Substitutions in a nanobody against a DMP19 family protein

The target is a DMP19 family protein from Methylomicrobium lacus: MADLIDTTVDKLIRRGFDPMRSPFAHKVAVMLVTAQGIIDNGGFEYLFGNPFHQETRLEDFIAVYEAVGAAKSAEAFQVALTRWREGLSDFESLDAVLWANSEANYKKLDEYIVNHESEYV

The starting nanobody binder, numbered sequentially along its chain, is: QVQLAESGGGLVQPGGSLRLSCSASGGIIFLNYMGWYRQAPGKQRELVASIFKILGYITNYADSVKGRFTISRDNVEKRVYLEMNNLKPEDTAVYYCNAKRRRASYWGQGTQVTVSS

Predicted complex (target, then binder):
Amino acid sequence: MADLIDTTVDKLIRRGFDPMRSPFAHKVAVMLVTAQGIIDNGGFEYLFGNPFHQETRLEDFIAVYEAVGAAKSAEAFQVALTRWREGLSDFESLDAVLWANSEANYKKLDEYIVNHESEYV
Amino acid sequence: QVQLAESGGGLVQPGGSLRLSCSASGGIIFLNYMGWYRQAPGKQRELVASIFKILGYITNYADSVKGRFTISRDNVEKRVYLEMNNLKPEDTAVYYCNAKRRRASYWGQGTQVTVSS
């Protein structure tokens, strides 16, 4: 059986997801999966070191974690963004927050998608 | 379950080129990460190149291969490629395809690349 998050994100990307112009609910699904996947594989350093974020509003990543109720992850992301903008690169403790909450964040996103079903038709 | 199959390894002279291929199967709808690792005898497995399929295309390379290797991806056939140019003896290793979905990791069986005169 296909995973709800996977099928939703694949559908939105194939329909032409735009991180600057798409509806907020679409950003929640696509941008959360993007950030969590990158962080799970290489931490905040990997996310900030990749030029793709220049095509996004970085604050939207925080907003999407907040929208699903992932408050600890959103707070860690905000601290990481502040450090990065100040030229600092020590993210280890913030990576740990996102790693520890990865499964919970995906579960919260699943619940968000279910509760906002009309946004994803 | 996800299954990965590598091909394209072999013996090549220094300065030569090879193209590795990896096919993913087993009900994969969406993989946000695919990559290549290598392991030389007596050494730890190391990342060579990785690619994400989200918001376009995001690549990362080990410093030792930048400018010589190129990772690319064909999501229609669920394949990932590694173009290896200007090969050196120190590139000799077993090369493994890797895919990750969230925190789950999947590995191929490996393909041998040998760079020798």

All structures and outcomes here are computed predictions, plausible but untested by experiment.

What happens when the binder takes S50→A and F52→I in CDR2, along with R101→P in CDR3?

Result: A large predicted loss. In the parent sequence, S50 hydrogen-bonds to target Y46, F52 rests against target G37 and I38, and R101 forms salt bridges with target D3 and D6. The mutant cannot be placed reliably, so its contacts are unknown. Proline may distort CDR3, but any of the three substitutions could be responsible.

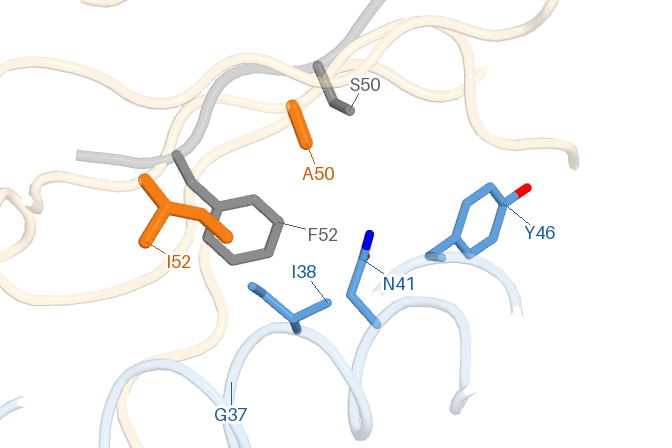
Binder F52→I and S50→A near target G37, I38, N41 and Y46, with old side chains gray, new ones orange and target residues blue. Throughout, dashed lines are the polar contacts of just the one model drawn; the discussion ignores those that don't recur across predictions.

How does the binder fare with F30→V and Y33→F in CDR1 and Y57→S in CDR2?

Result: This mutant brings a predicted gain and becomes the parent sequence. V30 gives up the phenylalanine's contacts with target D6, V9 and I13, and binder K100 loses its hydrogen bond to target N41. F33 keeps the contact with N41 and adds target Y46, while neither residue at 57 touches the target consistently. The added aromatic packing may outweigh the lost contacts, though its effect is not isolated.

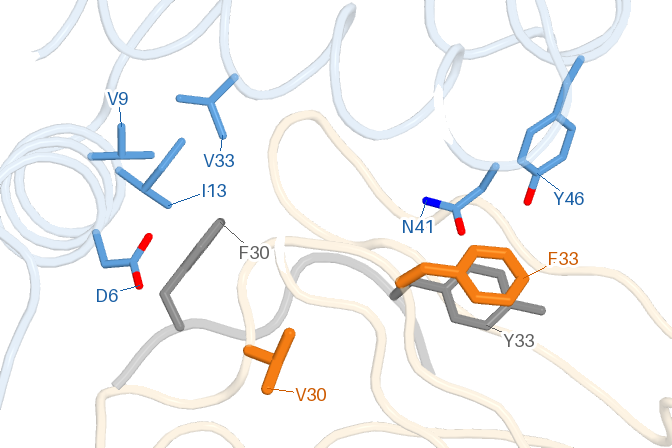
Binder Y33→F and F30→V with target D6, V9, I13, N41 and Y46.

What does K100→N in CDR3 do by itself?

Result: The prediction is essentially unchanged, and the parent sequence keeps K100. The lysine only grazes target N41, whereas asparagine hydrogen-bonds to it. The new bond may simply replace ones that both amides would otherwise make with water.

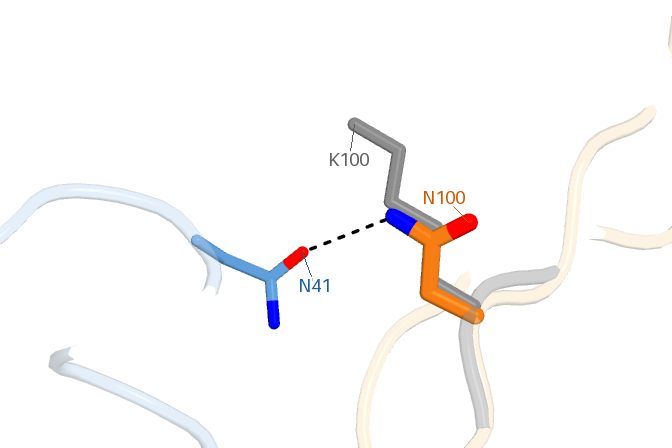
Binder K100→N beside target N41.

What follows from one substitution in each binder loop, F33→D, I58→V and R103→N?

Result: The combination gives a predicted loss. D33 hydrogen-bonds to target N41 but lacks the ring that lay against target Y46. The shorter V58 keeps target I38 and Y46 but loses N50 and F52. Binder position 103 exchanges packing against target S102 for a faint touch on E103. Reduced packing across all three sites is a plausible cause.

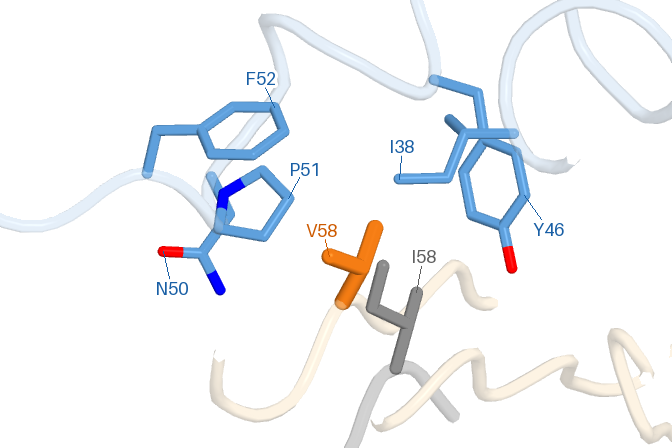
Binder I58→V among target I38, Y46, N50 and F52.

What is the effect of F52→H alone in the binder's CDR2?

Result: A predicted gain, and H52 is carried forward. Histidine lies against target T34 and I38 just as phenylalanine does, so its own contacts do not explain the difference. Elsewhere, the backbone of binder V30 gains a hydrogen bond to target D6, and binder N32 and K100 settle against target G37 and N41, respectively, although binder L55 leaves target F52. The smaller, more polar ring may let the neighbouring loops sit better.

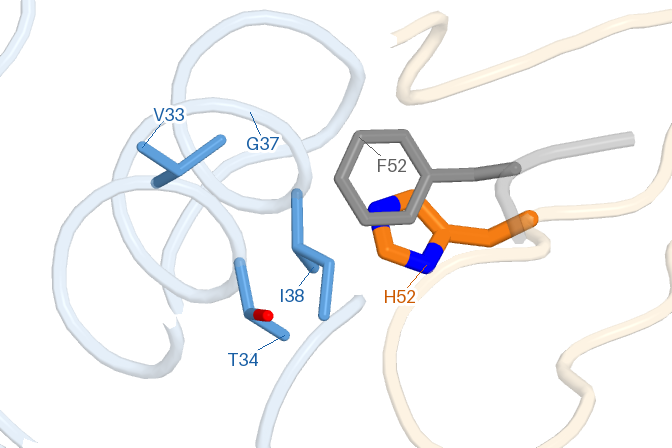
Binder F52→H with target V33, T34, G37 and I38.

How do N32→W, S50→V and K100→T affect the binder?

Result: Together they produce a large predicted loss. W32 loses the contact with target G37 and only brushes D6, T100 no longer reaches target N41, and position 50 stays at the fringe of target Y46. Binder L31 and L55 pick up contacts, but binder V30 loses target D6 and binder H52 loses target I38. Tryptophan may be too bulky to sit close to the helix at G37.

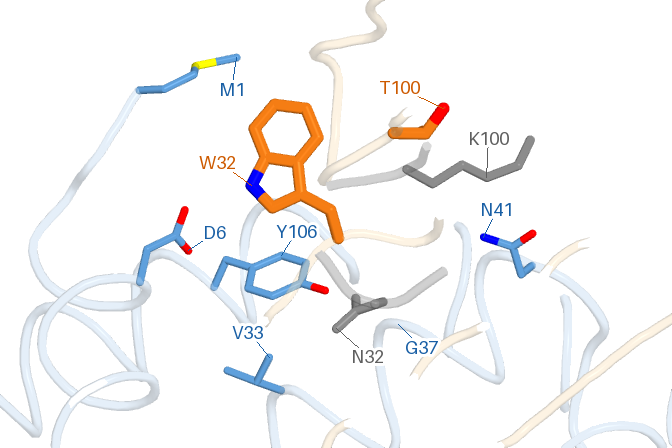
Binder N32→W and K100→T near target D6, G37 and N41.

What comes of placing two aromatic residues in the binder, with L55→F and R101→Y?

Result: The predicted loss is large. F55 keeps target F17 and P19, drops T34, and adds target V30, M31, F52 and T56. Y101 replaces the salt bridges to target D3 and D6 with hydrogen bonds. In CDR1, binder I28 loses target T7 and D10, and binder V30 loses target V9. The wider contact at 55 may come at the expense of CDR1, but neither substitution can be blamed individually.

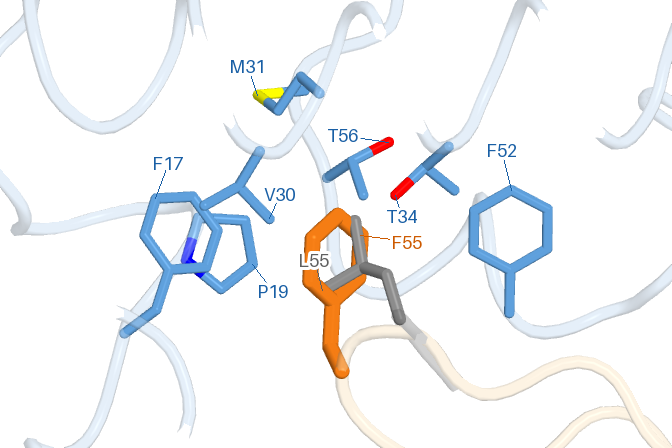
Binder L55→F amid target F17, P19, V30, M31, T34, F52 and T56.

Where do V30→H, I54→V and R103→F leave the binder?

Result: They lead to a large predicted loss, with no dependable model of the complex. In the parent sequence, V30 sits against target D6, V9 and D10, I54 makes only glancing contacts, and R103 forms a salt bridge with target D40 and a hydrogen bond to the backbone of target W99. Phenylalanine can make neither polar interaction, and histidine may fit poorly at 30, though both explanations are tentative.

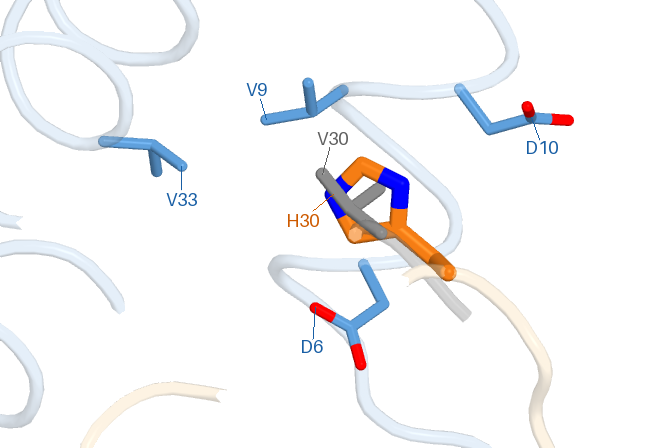
Binder V30→H beside target D6, V9, D10 and V33.

What if the binder's L55→F is paired with N32→D?

Result: The pair yields a predicted gain, and both enter the parent sequence. D32, similar in size to asparagine, stays against target G37. F55 keeps target P19 and T34 and trades F17 for target F52. Binder I54 gains target I13, while CDR3 loses contacts with target I5, W99 and S102. A phenyl ring plausibly suits the largely nonpolar patch around P19, but D32 may share the credit.

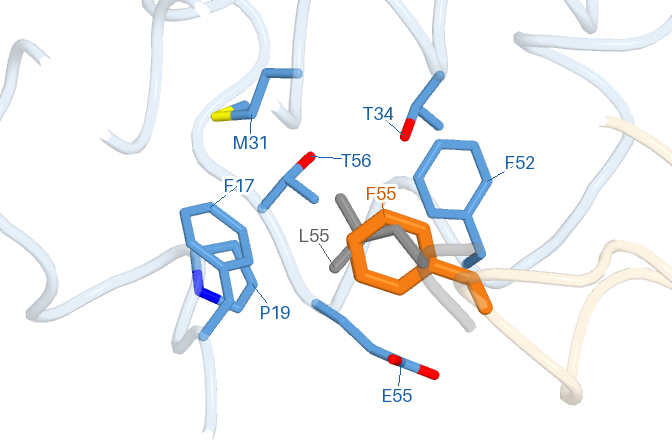
Binder L55→F with target F17, P19, T34 and F52.

How does the binder respond to V30→M, I58→Y and K100→L?

Result: With a large predicted loss. The binder shifts on the target, and M30 lacks the valine's contact with target V9 and its backbone hydrogen bond to D6. Y58 keeps target F52 but moves from Y46 and N50 to P51 and E55. L100 rests against target N41, while binder I28 loses target T7 and D10. The larger residues at 30 and 58 may push the loops out of place.

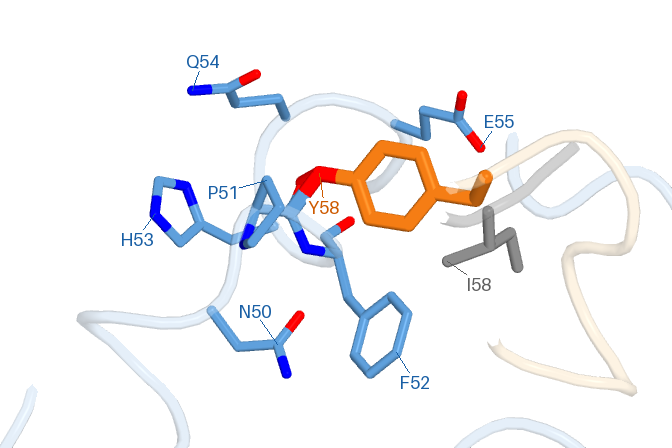
Binder I58→Y near target N50, P51, F52 and E55, with the old binder overlaid on the new pose.

What do the binder substitutions I58→N and R103→S bring?

Result: This mutant shows a large predicted loss. N58 retains target Y46, N50 and F52 and even adds a hydrogen bond to the Y46 backbone. However, S103 loses the salt bridge to target D40, and binder F33 comes away from target I38, N41 and Y46. The extra hydrogen bond seems poor compensation for a charge pair and aromatic packing.

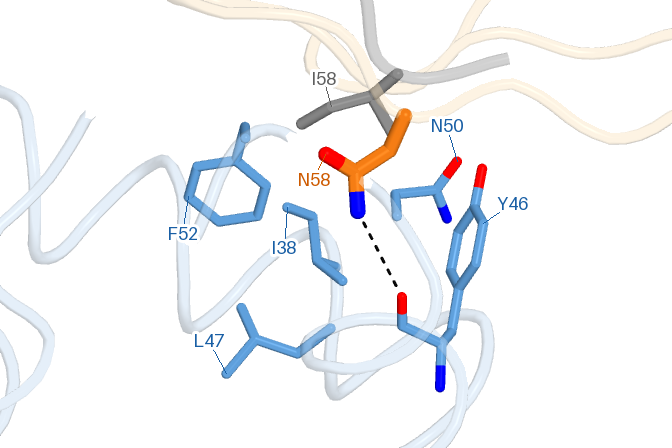
Binder I58→N among target I38, Y46, N50 and F52.

What happens when V30→A is the binder's only substitution?

Result: A loss is predicted. Alanine still touches target D6, but loses V9, D10 and the backbone hydrogen bond to D6. Binder I29 moves onto D6 and D10, while binder I28 loses target T7 and D10 and binder D32 loses target G37. Valine's small branched side chain appears to hold CDR1 in register along this helix.

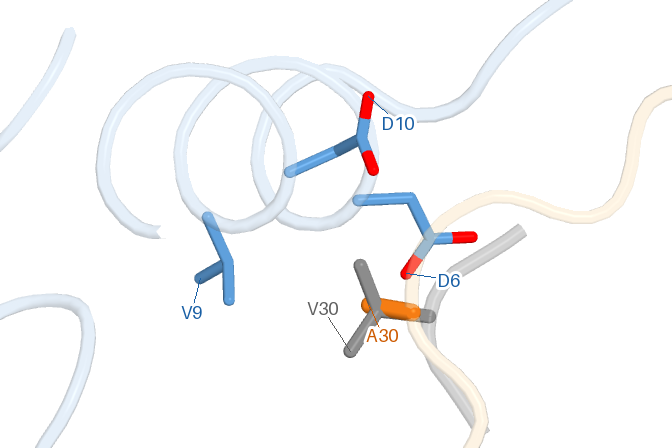
Binder V30→A beside target D6, V9 and D10.

How does a mutant carrying F33→I, F55→Y and R102→T compare with the parent sequence?

Result: It suffers a large predicted loss, and its position on the target is uncertain. The substitutions remove the ring lying against target I38, N41 and Y46, add a hydroxyl to the ring beside target P19, T34 and F52, and remove the arginine that pairs with target D3 and leans on Y106. Each could be costly, but there are no reliable new contacts to distinguish them.

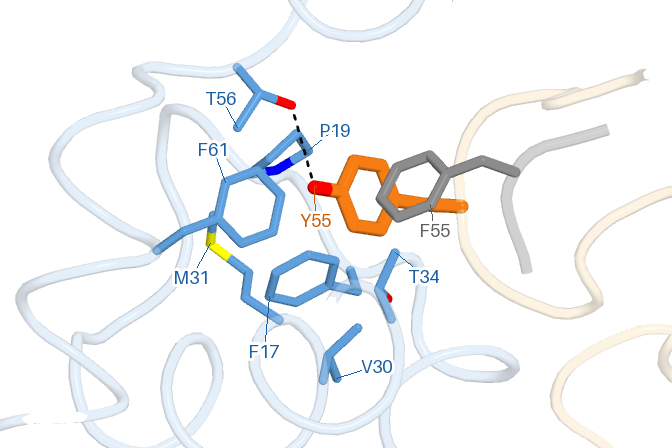
Binder F55→Y near target F17, P19, M31 and T34.

What is the outcome of I54→L, I58→G and K100→L in the binder?

Result: A large predicted loss. L54 moves from target I13 and V30 to target T34 and F52, and glycine at 58 gives up target Y46, N50 and F52. L100 meets target N41 and binder R102 gains a salt bridge to target D6, but CDR1 loses its I28 contacts and the V30 backbone hydrogen bond. Removing the side chain at 58 probably leaves a gap and loosens CDR2.

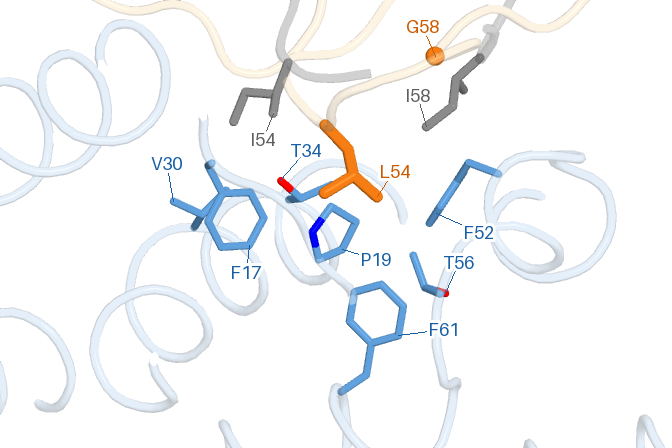
Binder I54→L and I58→G with target V30, T34 and F52.

What do D32→A, K53→M and R101→Y do to the binder?

Result: They give a predicted gain, and all three are kept. A32 only skims target G37 and N41, and position 53 makes no lasting contact before or after. Y101 trades salt bridges with target D3 and D6 for a hydrogen bond and packing at D6, while the backbone of binder R102 gains a hydrogen bond to target N41. F55 and Y101 fared badly together earlier, so their value appears to depend on position 32, position 53 or both.

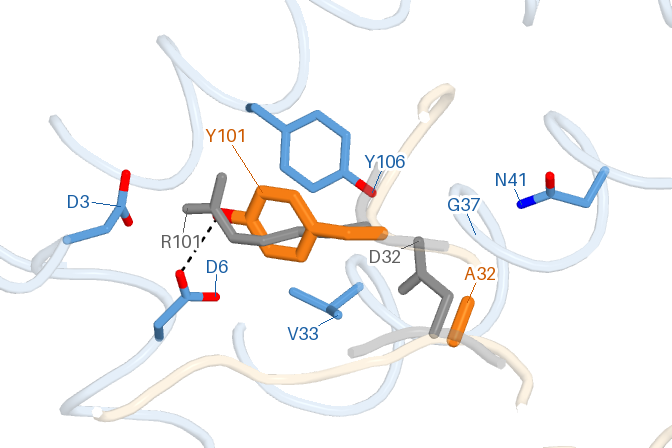
Binder R101→Y and D32→A near target D3, D6, G37 and N41.

How does the binder fare with I28→N, S57→G and I58→V?

Result: The mutant takes a large predicted loss. N28 keeps target D10 but loses T7, G57 loses the serine's hydrogen bond to target E55, and V58 keeps target N50 and F52 but loses I38 and Y46. The binder shifts, separating its V30 from target D6 and its H52 from target T34. Valine again seems too short to span the patch that I58 covers.

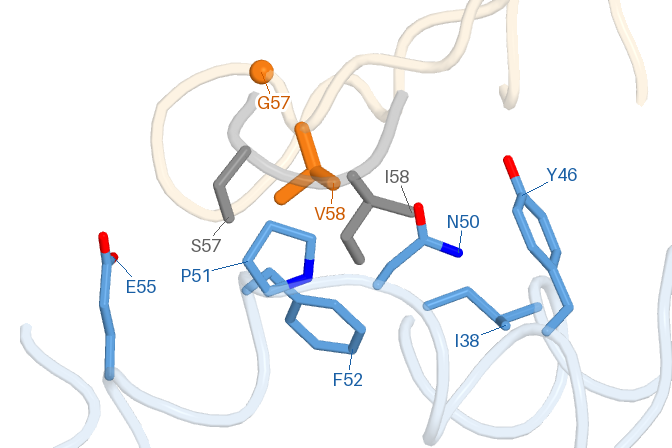
Binder I58→V and S57→G with target I38, Y46, N50, F52 and E55.

The best design overall carries F30→V, N32→A (by way of D), Y33→F, F52→H, K53→M, L55→F, Y57→S and R101→Y. It shows a large predicted gain over the start, and its interface is modelled with confidence.

Its sequence is: QVQLAESGGGLVQPGGSLRLSCSASGGIIVLAFMGWYRQAPGKQRELVASIHMIFGSITNYADSVKGRFTISRDNVEKRVYLEMNNLKPEDTAVYYCNAKYRRASYWGQGTQVTVSS

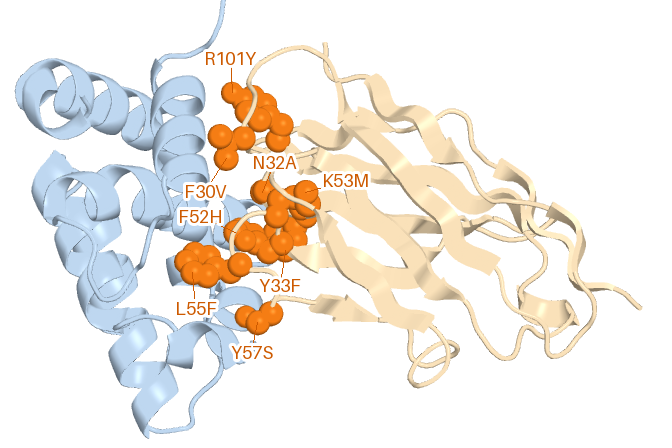
The whole final complex, with the target pale blue, the binder pale orange and side chains that differ from the start as orange spheres.

Against this target, the predictions favor close packing by CDR1 and CDR2, with positive charge in CDR3. In CDR1, that means branched nonpolar I28 and V30 along the target helix from D6 to D10, a small residue at 32, and an aromatic F33 against target I38, N41 and Y46. In CDR2, they favor H52 against target T34 and I38, I54 on target I13, F55 by target P19 and F52, S57 hydrogen-bonded to target E55, and I58 spanning target I38, Y46, N50 and F52. In CDR3, R102 pairs with target D3 and D6 and R103 with target D40, while position 101 can be tyrosine in a suitable background.

The clearest preferences, from single substitutions, are histidine over phenylalanine at binder position 52 and valine over alanine at 30. With less certainty, the combined mutants argue against bulky residues at 30 or 32, losing the ring at 33, replacing I58, and removing either R102 or R103. An added hydrogen bond or a wider local contact tends to bring no predicted gain when CDR1 loses its hold on the target.